The target was a GNAT family N-acetyltransferase from Streptomycetaceae.

Target sequence: MLAVDVRQALRDGRTVEESAARAWRFSARTVDQHGDFLLAFVDGGVCVGAFEIRGSRADDGSGGKYLFDLAPAGRFRWALGRRLPLPPGRNPARILTGQHLRQFLDAEPRRAFGTGQD

Starting binder: MTRRDRREYDREFFEVGREFGYPPETIRKAHRAGDNSGKVKRSESRIFIEAVFDILERMDAKRAARAAAQ

Here is the predicted structure of the unmutated complex.
């Protein structure tokens, strides 16, 4: 499963789906092995879209970037509004493996962000 | 997460997967979904990712219900 940071594209006035579809730096191997579903996230790793990847192609003009043919994945609606279990780093294009997905229900659910602040 | 906390999480994950009626092999592969095996085809990975989200949603609902009952 893939996850992509759509903050900048949303600020540019694109929809979540338009933003998630174009264009992300992944290796061909990554897209082949993990290109089943795509989650779009914003600040704090908050999920704002969940999609099925119906097709992918390399973007000839961008070298090493991929374009996705997306459809809504209503099955993953549960993920919307939740913090994604993202690996550390600043990369806007991420891989979510089983080890990451198992952390979705972290022992501190929702982190009780109100414990110190409102 | 500690090793003990991870073992408890994994036990719950497999228990919930069995409650859904998933075969044990499907639950094992769902538990590892997207892990870099290099041998899992994308079509197979989709089935396991879908199972992961089914199981996680049910686990979350069970945890919320337990918290509300206190």
């Amino acid at each position: 499963m893939l996850a992509v940071d759509v903050r900048q594209a949303l600020r540019d006035g694109r929809t979540v789906e338009e933003s998630a579809a174009r264009a992300w730096r992944f290796s061909a191997r990554t897209v082949d092995q993990h290109g089943d579903f795509l989650l779009a996230f914003v600040d704090g790793g908050v999920c704002v879209g969940a999609f099925e990847i119906r097709g992918s192609r390399a973007d000839d003009g961008s070298g090493g970037k991929y374009l996705f043919d997306l459809a809504p994945a209503g099955r993953f609606r549960w993920a919307l509004g939740r913090r994604l279990p993202l690996p550390p780093g600043r990369n806007p294009a991420r891989i979510l493996t089983g080890q990451h997905l198992r952390q979705f229900l972290d022992a501190e659910p929702r982190r009780a962000f109100g414990t110190g602040q409102d | 997460m500690t090793r003990r906390d991870r073992r408890e999480y994994d036990r719950e994950f497999f228990e919930v997967g069995r409650e859904f009626g998933y075969p044990p092999e499907t639950i094992r592969k769902a538990h590892r979904a997207g892990d870099n095996s290099g041998k899992v085809k994308r079509s197979e990975s989709r089935i396991f990712i879908e199972a992961v989200f089914d199981i996680l949603e049910r686990m979350d609902a069970k945890r919320a219900a337990r918290a509300a009952a206190q």

All structures and binding outcomes here were predicted by a computer model, and none was measured.

## Candidate 1: Ile49→Thr

Ile49, in binder helix 3, lay against target Met1, Phe37 and Phe76. Changing it to threonine was predicted to boost binding, and this became the working design.

Thr49 kept the same partners. Elsewhere, binder Met1 reached target Arg102 and Leu105, binder Val40 met target Gln33, and binder Arg42 left target Gly35. Threonine is branched like isoleucine but smaller and more polar, which may suit a hydrophobic patch bordered by target Asp36.

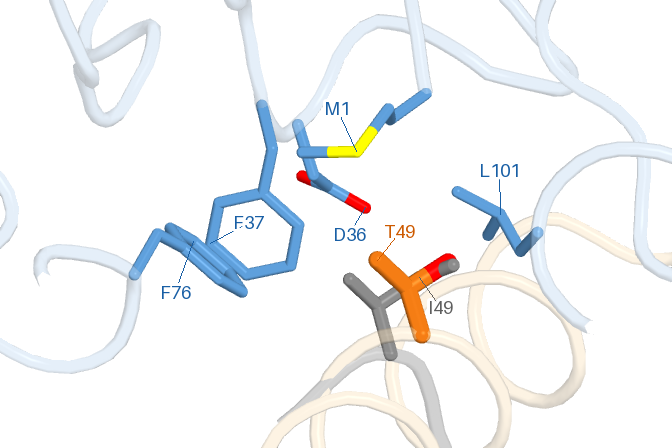
Ile49→Thr, with the old side chain gray, the new one orange, and target Met1, Asp36, Phe37, Phe76 and Leu101 blue. Here and below, any dashes link polar atoms that lie close in one sampled model; the discussion ignores those that don't recur across predictions.

## Candidate 2: Ser37→Asp

Ser37, in the binder loop before helix 3, had no stable contact with the target. The predicted effect of aspartate was negative, so serine stayed.

Asp37 only grazed target Gln33. Binder Ser45 and Thr49 gained hydrogen bonds to target Asp36, but binder Met1 lost target Arg102 and Leu105, and binder Tyr9 also left Leu105. Those losses may have outweighed the gains along helix 3.

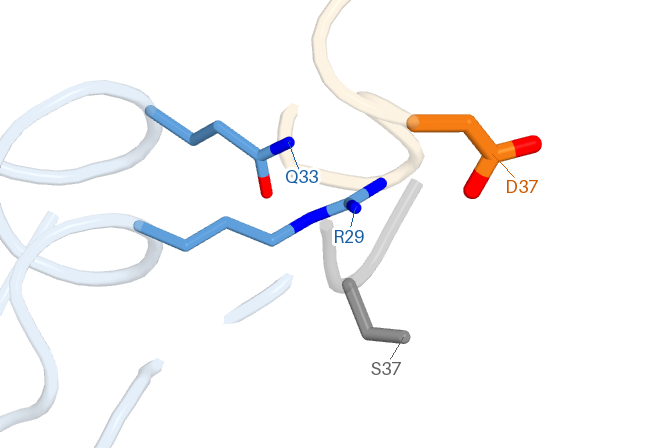
Ser37→Asp near target Arg29 and Gln33, with the old binder overlaid on the new pose.

## Candidate 3: Asp5→Glu

Asp5, in binder helix 1, had no lasting partner on the target. Lengthening it to glutamate was computed to be unfavorable, and the change was dropped.

Glu5 found no partner either. Helix 3 added contacts, while binder Met1 and Gly34 lost theirs with target Arg102. Nothing at position 5 itself explained the result.

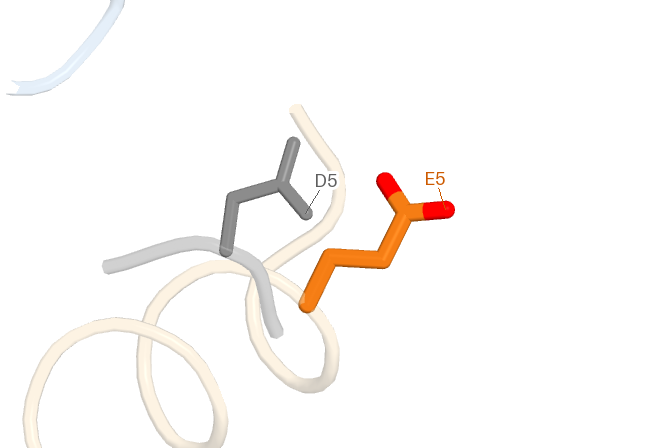
Asp5→Glu, with the old binder overlaid on the new pose and no target residue near enough to draw.

## Candidate 4: Tyr9→Phe

Tyr9 of binder helix 1 rested on target Arg102 and Leu105. Removing its hydroxyl left predicted binding about the same, and the working design kept tyrosine.

Phe9 touched the same residues, suggesting that the ring was enough in this pose. Binder Phe48 and Thr49 gained contact with target Leu101, while binder Gly34 lost its hydrogen bond to target Arg102.

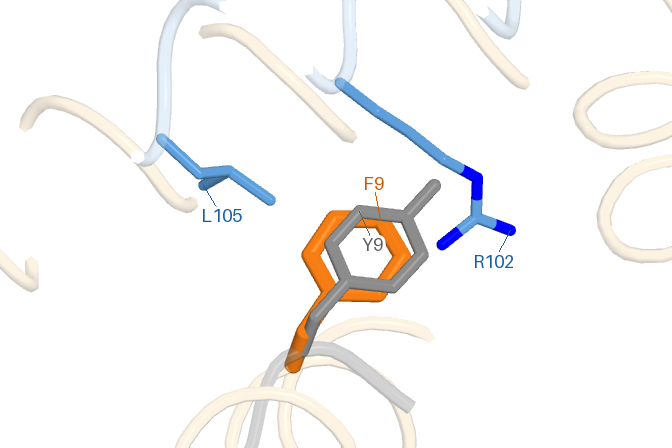
Tyr9→Phe beside target Arg102 and Leu105.

## Candidate 5: Asp35→Asn

Asp35, in the binder loop, formed a salt bridge with target Arg102. Its neutral counterpart, asparagine, was predicted to diminish binding and was not kept.

Asn35 hydrogen-bonded to the arginine but could not pair with its charge. Since the two side chains are nearly the same shape, the charge probably mattered. Gains elsewhere, including a salt bridge from binder Glu57 to target Arg77, did not compensate.

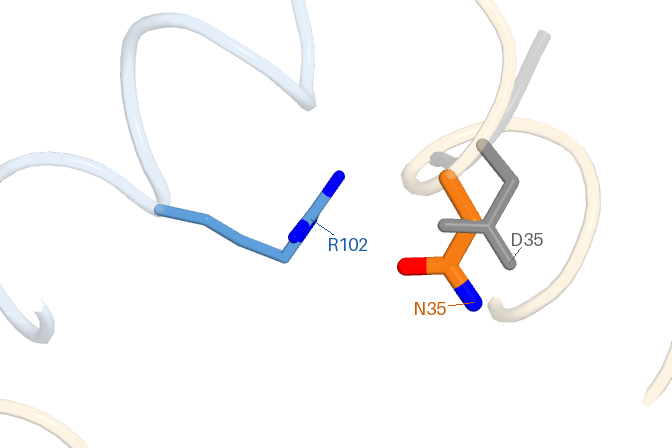
Asp35→Asn beside target Arg102.

## Candidate 6: Thr49→Phe

Thr49 of binder helix 3 contacted target Met1, Phe37 and Phe76. With phenylalanine there, the predicted effect was strongly negative, and threonine remained.

The ring kept target Met1 and Phe37 but traded Phe76 for Thr97 and Leu101. Binder Val40 and Ser45 lost target Gln33, and binder Gly34 lost target Arg102. Despite its aromatic neighbors, phenylalanine was probably too bulky to fit without disturbing nearby contacts.

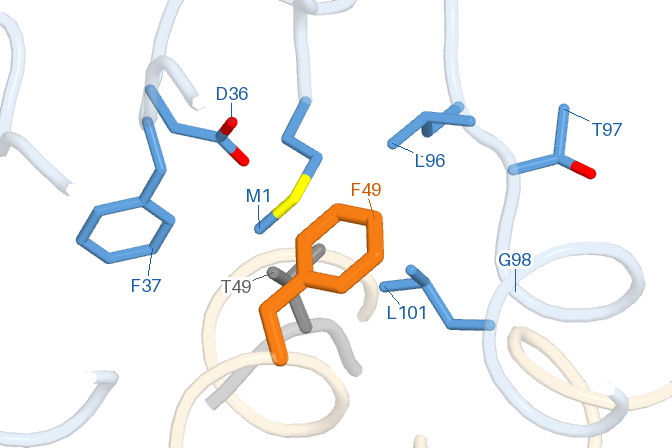
Thr49→Phe among target Met1, Asp36, Phe37, Thr97 and Leu101.

## Candidate 7: Gly34→Glu

Gly34, in the binder loop, hydrogen-bonded through its backbone to target Arg102. Glutamate was computed to be highly unfavorable and was discarded.

Glu34 made no lasting contact, even with that arginine nearby. The binder shifted, and its Met1 and Val40 came away from the target. Glycine permits backbone angles that other residues resist, so adding a side chain may have distorted the loop.

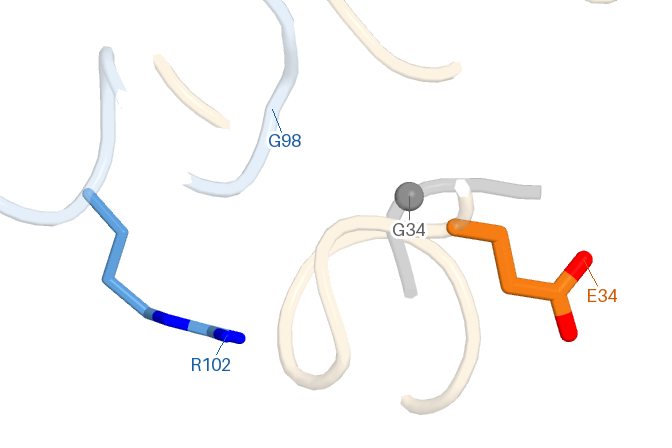
Gly34→Glu near target Gly98 and Arg102.

## Candidate 8: Val40→Thr

Val40, late in the binder loop, leaned on target Gln33. The change to threonine had a negative predicted effect, so valine was retained.

Thr40 merely brushed that glutamine, and no other contacts changed. Swapping a methyl for a hydroxyl preserves shape but makes burial more costly, which may have loosened this contact.

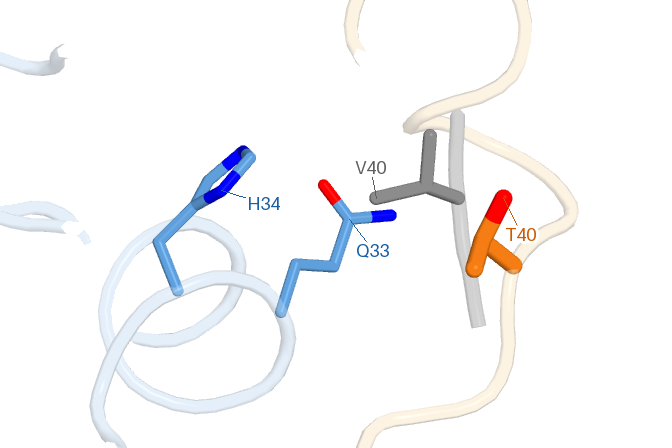
Val40→Thr beside target Gln33 and His34.

## Candidate 9: Glu57→Ile

Glu57 of binder helix 3 lay along target Trp78. Isoleucine was predicted to diminish binding, and the working design stood.

Ile57 still touched the tryptophan, but the binder moved, separating its Met1, Gly34 and Val40 from target Leu105, Arg102 and Gln33, respectively. A flexible acid may fit better than a branched hydrophobe at a site flanked by target Arg75 and Arg77.

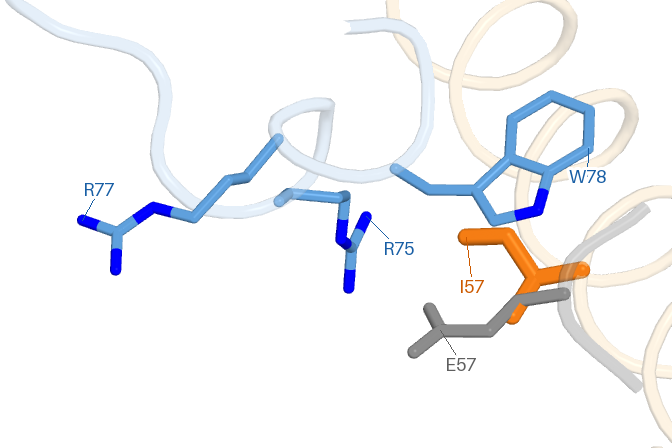
Glu57→Ile with target Arg75, Arg77 and Trp78.

## Candidate 10: Gly34→Tyr

Binder Gly34, whose backbone linked the loop to target Arg102, was next changed to tyrosine. This was predicted to diminish binding sharply, and glycine stayed.

Tyr34 contacted target Gly98 and Arg102 and made a backbone hydrogen bond with target Gln99. However, the backbone bond to Arg102 disappeared, and binder Val40 and Arg42 lost target Gln33 and Asp36, respectively. Together with the glutamate result, this suggested that glycine's backbone geometry mattered more than added side-chain contact.

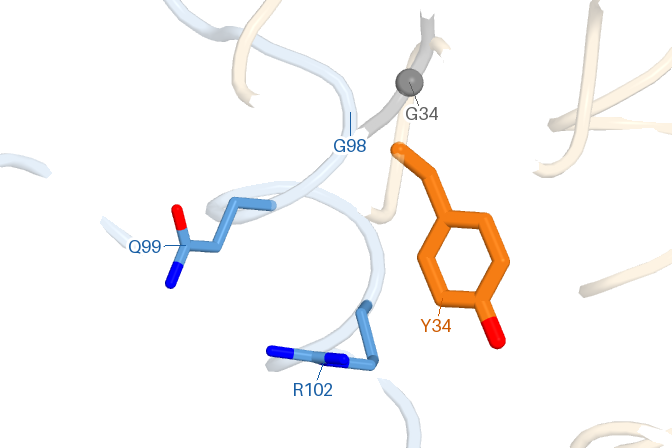
Gly34→Tyr with target Gly98, Gln99 and Arg102.

## Candidate 11: Phe48→Gln

Phe48, in binder helix 3, covered target Gly98. Replacing it with glutamine was computed to be very unfavorable, and the ring was kept.

The candidate could not be placed reliably on the target, so its contacts were uncertain. Glycine leaves backbone exposed for a flat ring to lie on, a role that a flexible polar chain probably filled poorly.

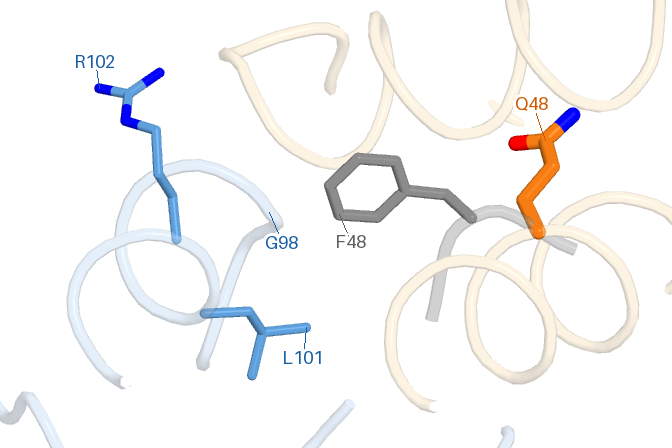
Phe48→Gln near target Gly98, Leu101 and Arg102.

## Candidate 12: Asp60→Ile

Asp60, late in binder helix 3, touched and hydrogen-bonded to target Trp78 and formed a salt bridge with target Arg82. For isoleucine the predicted effect was strongly negative, and aspartate remained.

No trustworthy binding arrangement emerged. Isoleucine's side chain can supply neither polar interaction, so the change likely removed an anchor for this end of the helix.

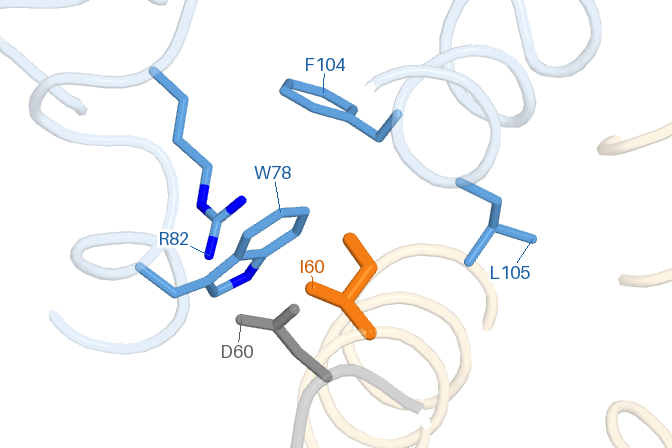
Asp60→Ile near target Trp78, Arg82, Phe104 and Leu105.

## Candidate 13: Val52→His

Val52, midway along binder helix 3, sat against target Leu101. Histidine was computed to be favorable and joined Thr49 in the working design.

His52 still contacted that leucine, but the binder settled differently. Binder His31 now touched target Arg102 and hydrogen-bonded to it through its own backbone, while binder Ala33 bonded backbone to backbone with target Gly98. Binder Met1 left target Arg102 and Leu105, and binder Tyr9 left Leu105. The benefit may have come from this reseating, since histidine gained no partner of its own.

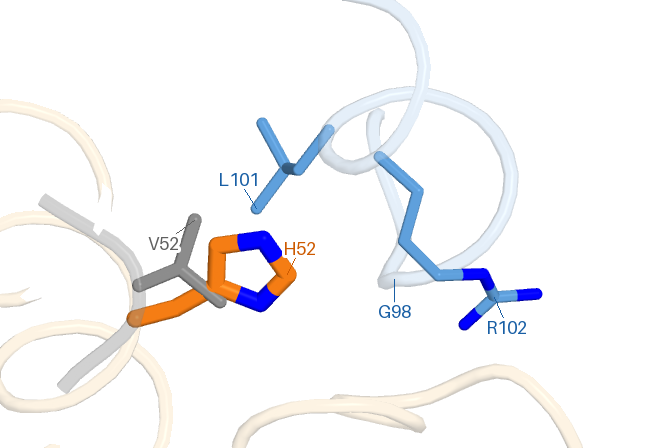
Val52→His with target Gly98, Leu101 and Arg102.

## Candidate 14: Ser37→Asp

In the new working design, binder loop residue Ser37 lightly brushed target Arg29, Gln33 and His34. This time the predicted effect of aspartate was roughly neutral, and it was not adopted.

Asp37 skimmed target Arg29 and Gln33 without forming a salt bridge. The helix 1 and Met1 contacts lost in candidate 2 were already absent, which may explain why the same change now cost little or nothing.

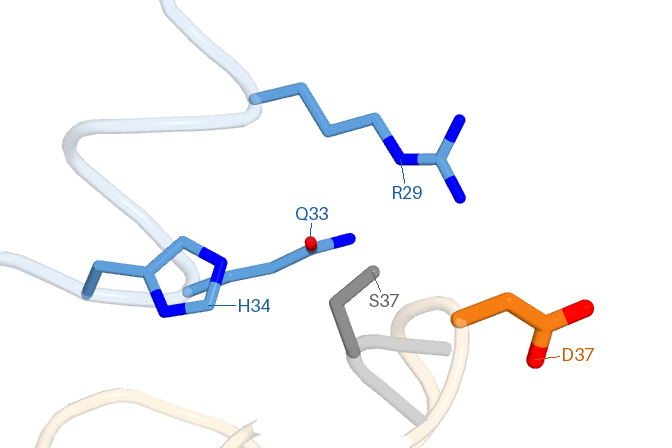
Ser37→Asp near target Arg29, Gln33 and His34.

## Candidate 15: Lys39→Tyr

Lys39, in the binder loop, made no persistent target contact. Tyrosine was predicted to diminish binding greatly, so lysine stayed.

Tyr39 made only glancing contact with target Gln33, and the contacts did not explain so large an effect. Altered loop shape or the lost charge might have contributed.

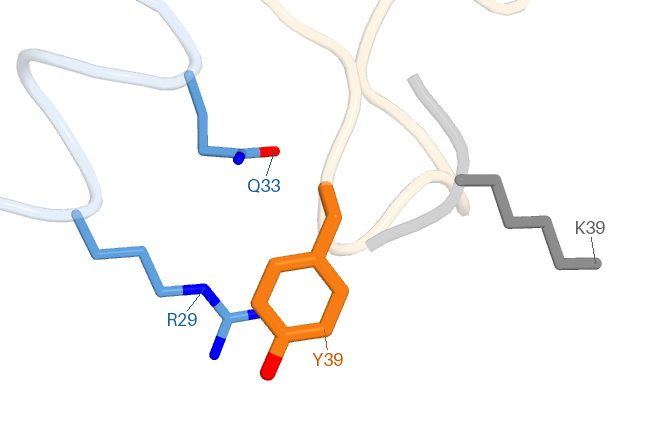
Lys39→Tyr near target Arg29 and Gln33, with the old binder overlaid on the new pose.

## Candidate 16: Leu56→Asn

Leu56 of binder helix 3 nestled among target Trp78, Phe104 and Leu105. The change to asparagine was computed to be highly unfavorable and was set aside.

The model found no dependable pose for it. Asparagine is close to leucine in size, but its amide needs hydrogen-bond partners that this hydrophobic cluster probably could not supply.

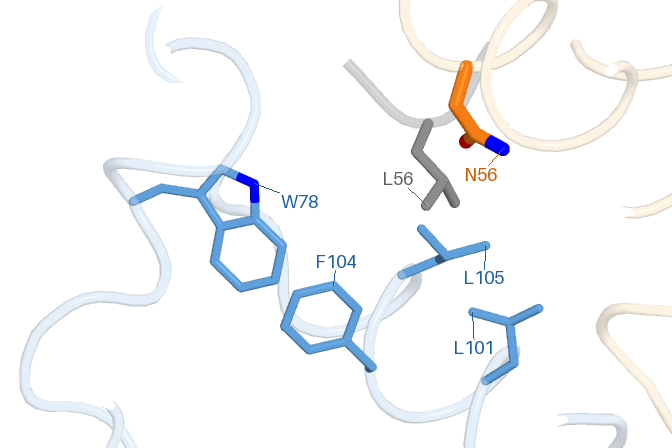
Leu56→Asn among target Trp78, Leu101, Phe104 and Leu105.

## Candidate 17: Thr49→Ile

Thr49 in binder helix 3 now hydrogen-bonded to target Asp36 as well as touching target Met1, Phe37 and Phe76. Restoring the original isoleucine had a strongly negative predicted effect, and threonine was kept.

The pose became too uncertain to assign contacts. Losing the hydroxyl and adding bulk were plausible causes, consistent with candidates 1 and 6. The starting binder had accommodated isoleucine, so His52 may have made this position less tolerant.

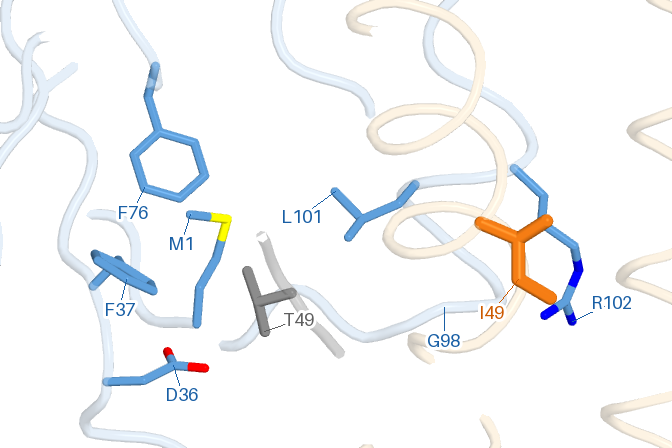
Thr49→Ile near target Met1, Asp36, Phe37, Phe76 and Leu101, with the candidate overlaid on the earlier design's pose.

## Final design

The best design was candidate 13, which carried Ile49→Thr and Val52→His. It was predicted to bind far better than the starting binder, with a confidently modelled interface.

Final sequence: MTRRDRREYDREFFEVGREFGYPPETIRKAHRAGDNSGKVKRSESRIFTEAHFDILERMDAKRAARAAAQ

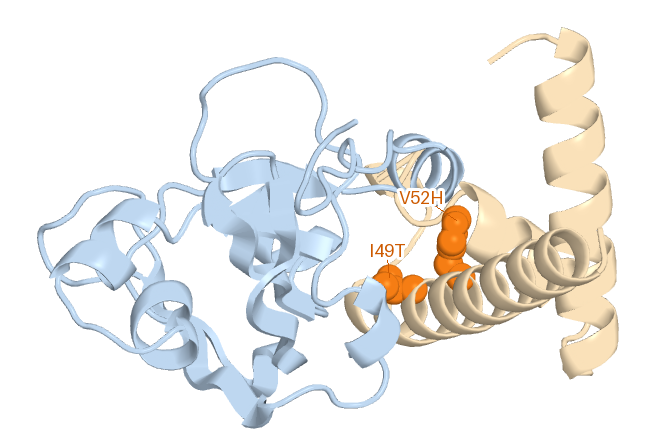
The final complex, with the target pale blue, the binder pale orange, and the side chains changed from the start as orange spheres.

## What the predictions favored

The predictions favored a binder whose helix 3 covered the target's hydrophobic surface. Binder Phe53, never varied, contacted target Met1, Phe76, Trp78, Leu101 and Phe104. Beside it, binder position 56 preferred leucine and position 48 an aromatic ring over polar amides. Position 49 did best with a small threonine, able to touch target Phe37 and hydrogen-bond to target Asp36. At position 52, histidine was preferred to valine against target Leu101.

Around this core, acids were favored at binder positions 35 and 60, facing target Arg102 and Arg82, and at 57, beside target Trp78. Binder Arg46 also paired with target Glu52, and binder Glu50 and Asp54 with target Arg75, though these went untested. The binder loop did best with Gly34, Lys39 and Val40 intact, and in the final pose the backbones of binder His31 and Ala33 engaged target Arg102 and Gly98.

The predictions argued against bulk at binder position 49, side chains at 34, amides at 48 or 56, and removal of the tested interface acids. Extra contacts alone were a poor guide, since several candidates gained hydrogen bonds to target Asp36 while losing contacts near target Arg102, and their predicted binding fell.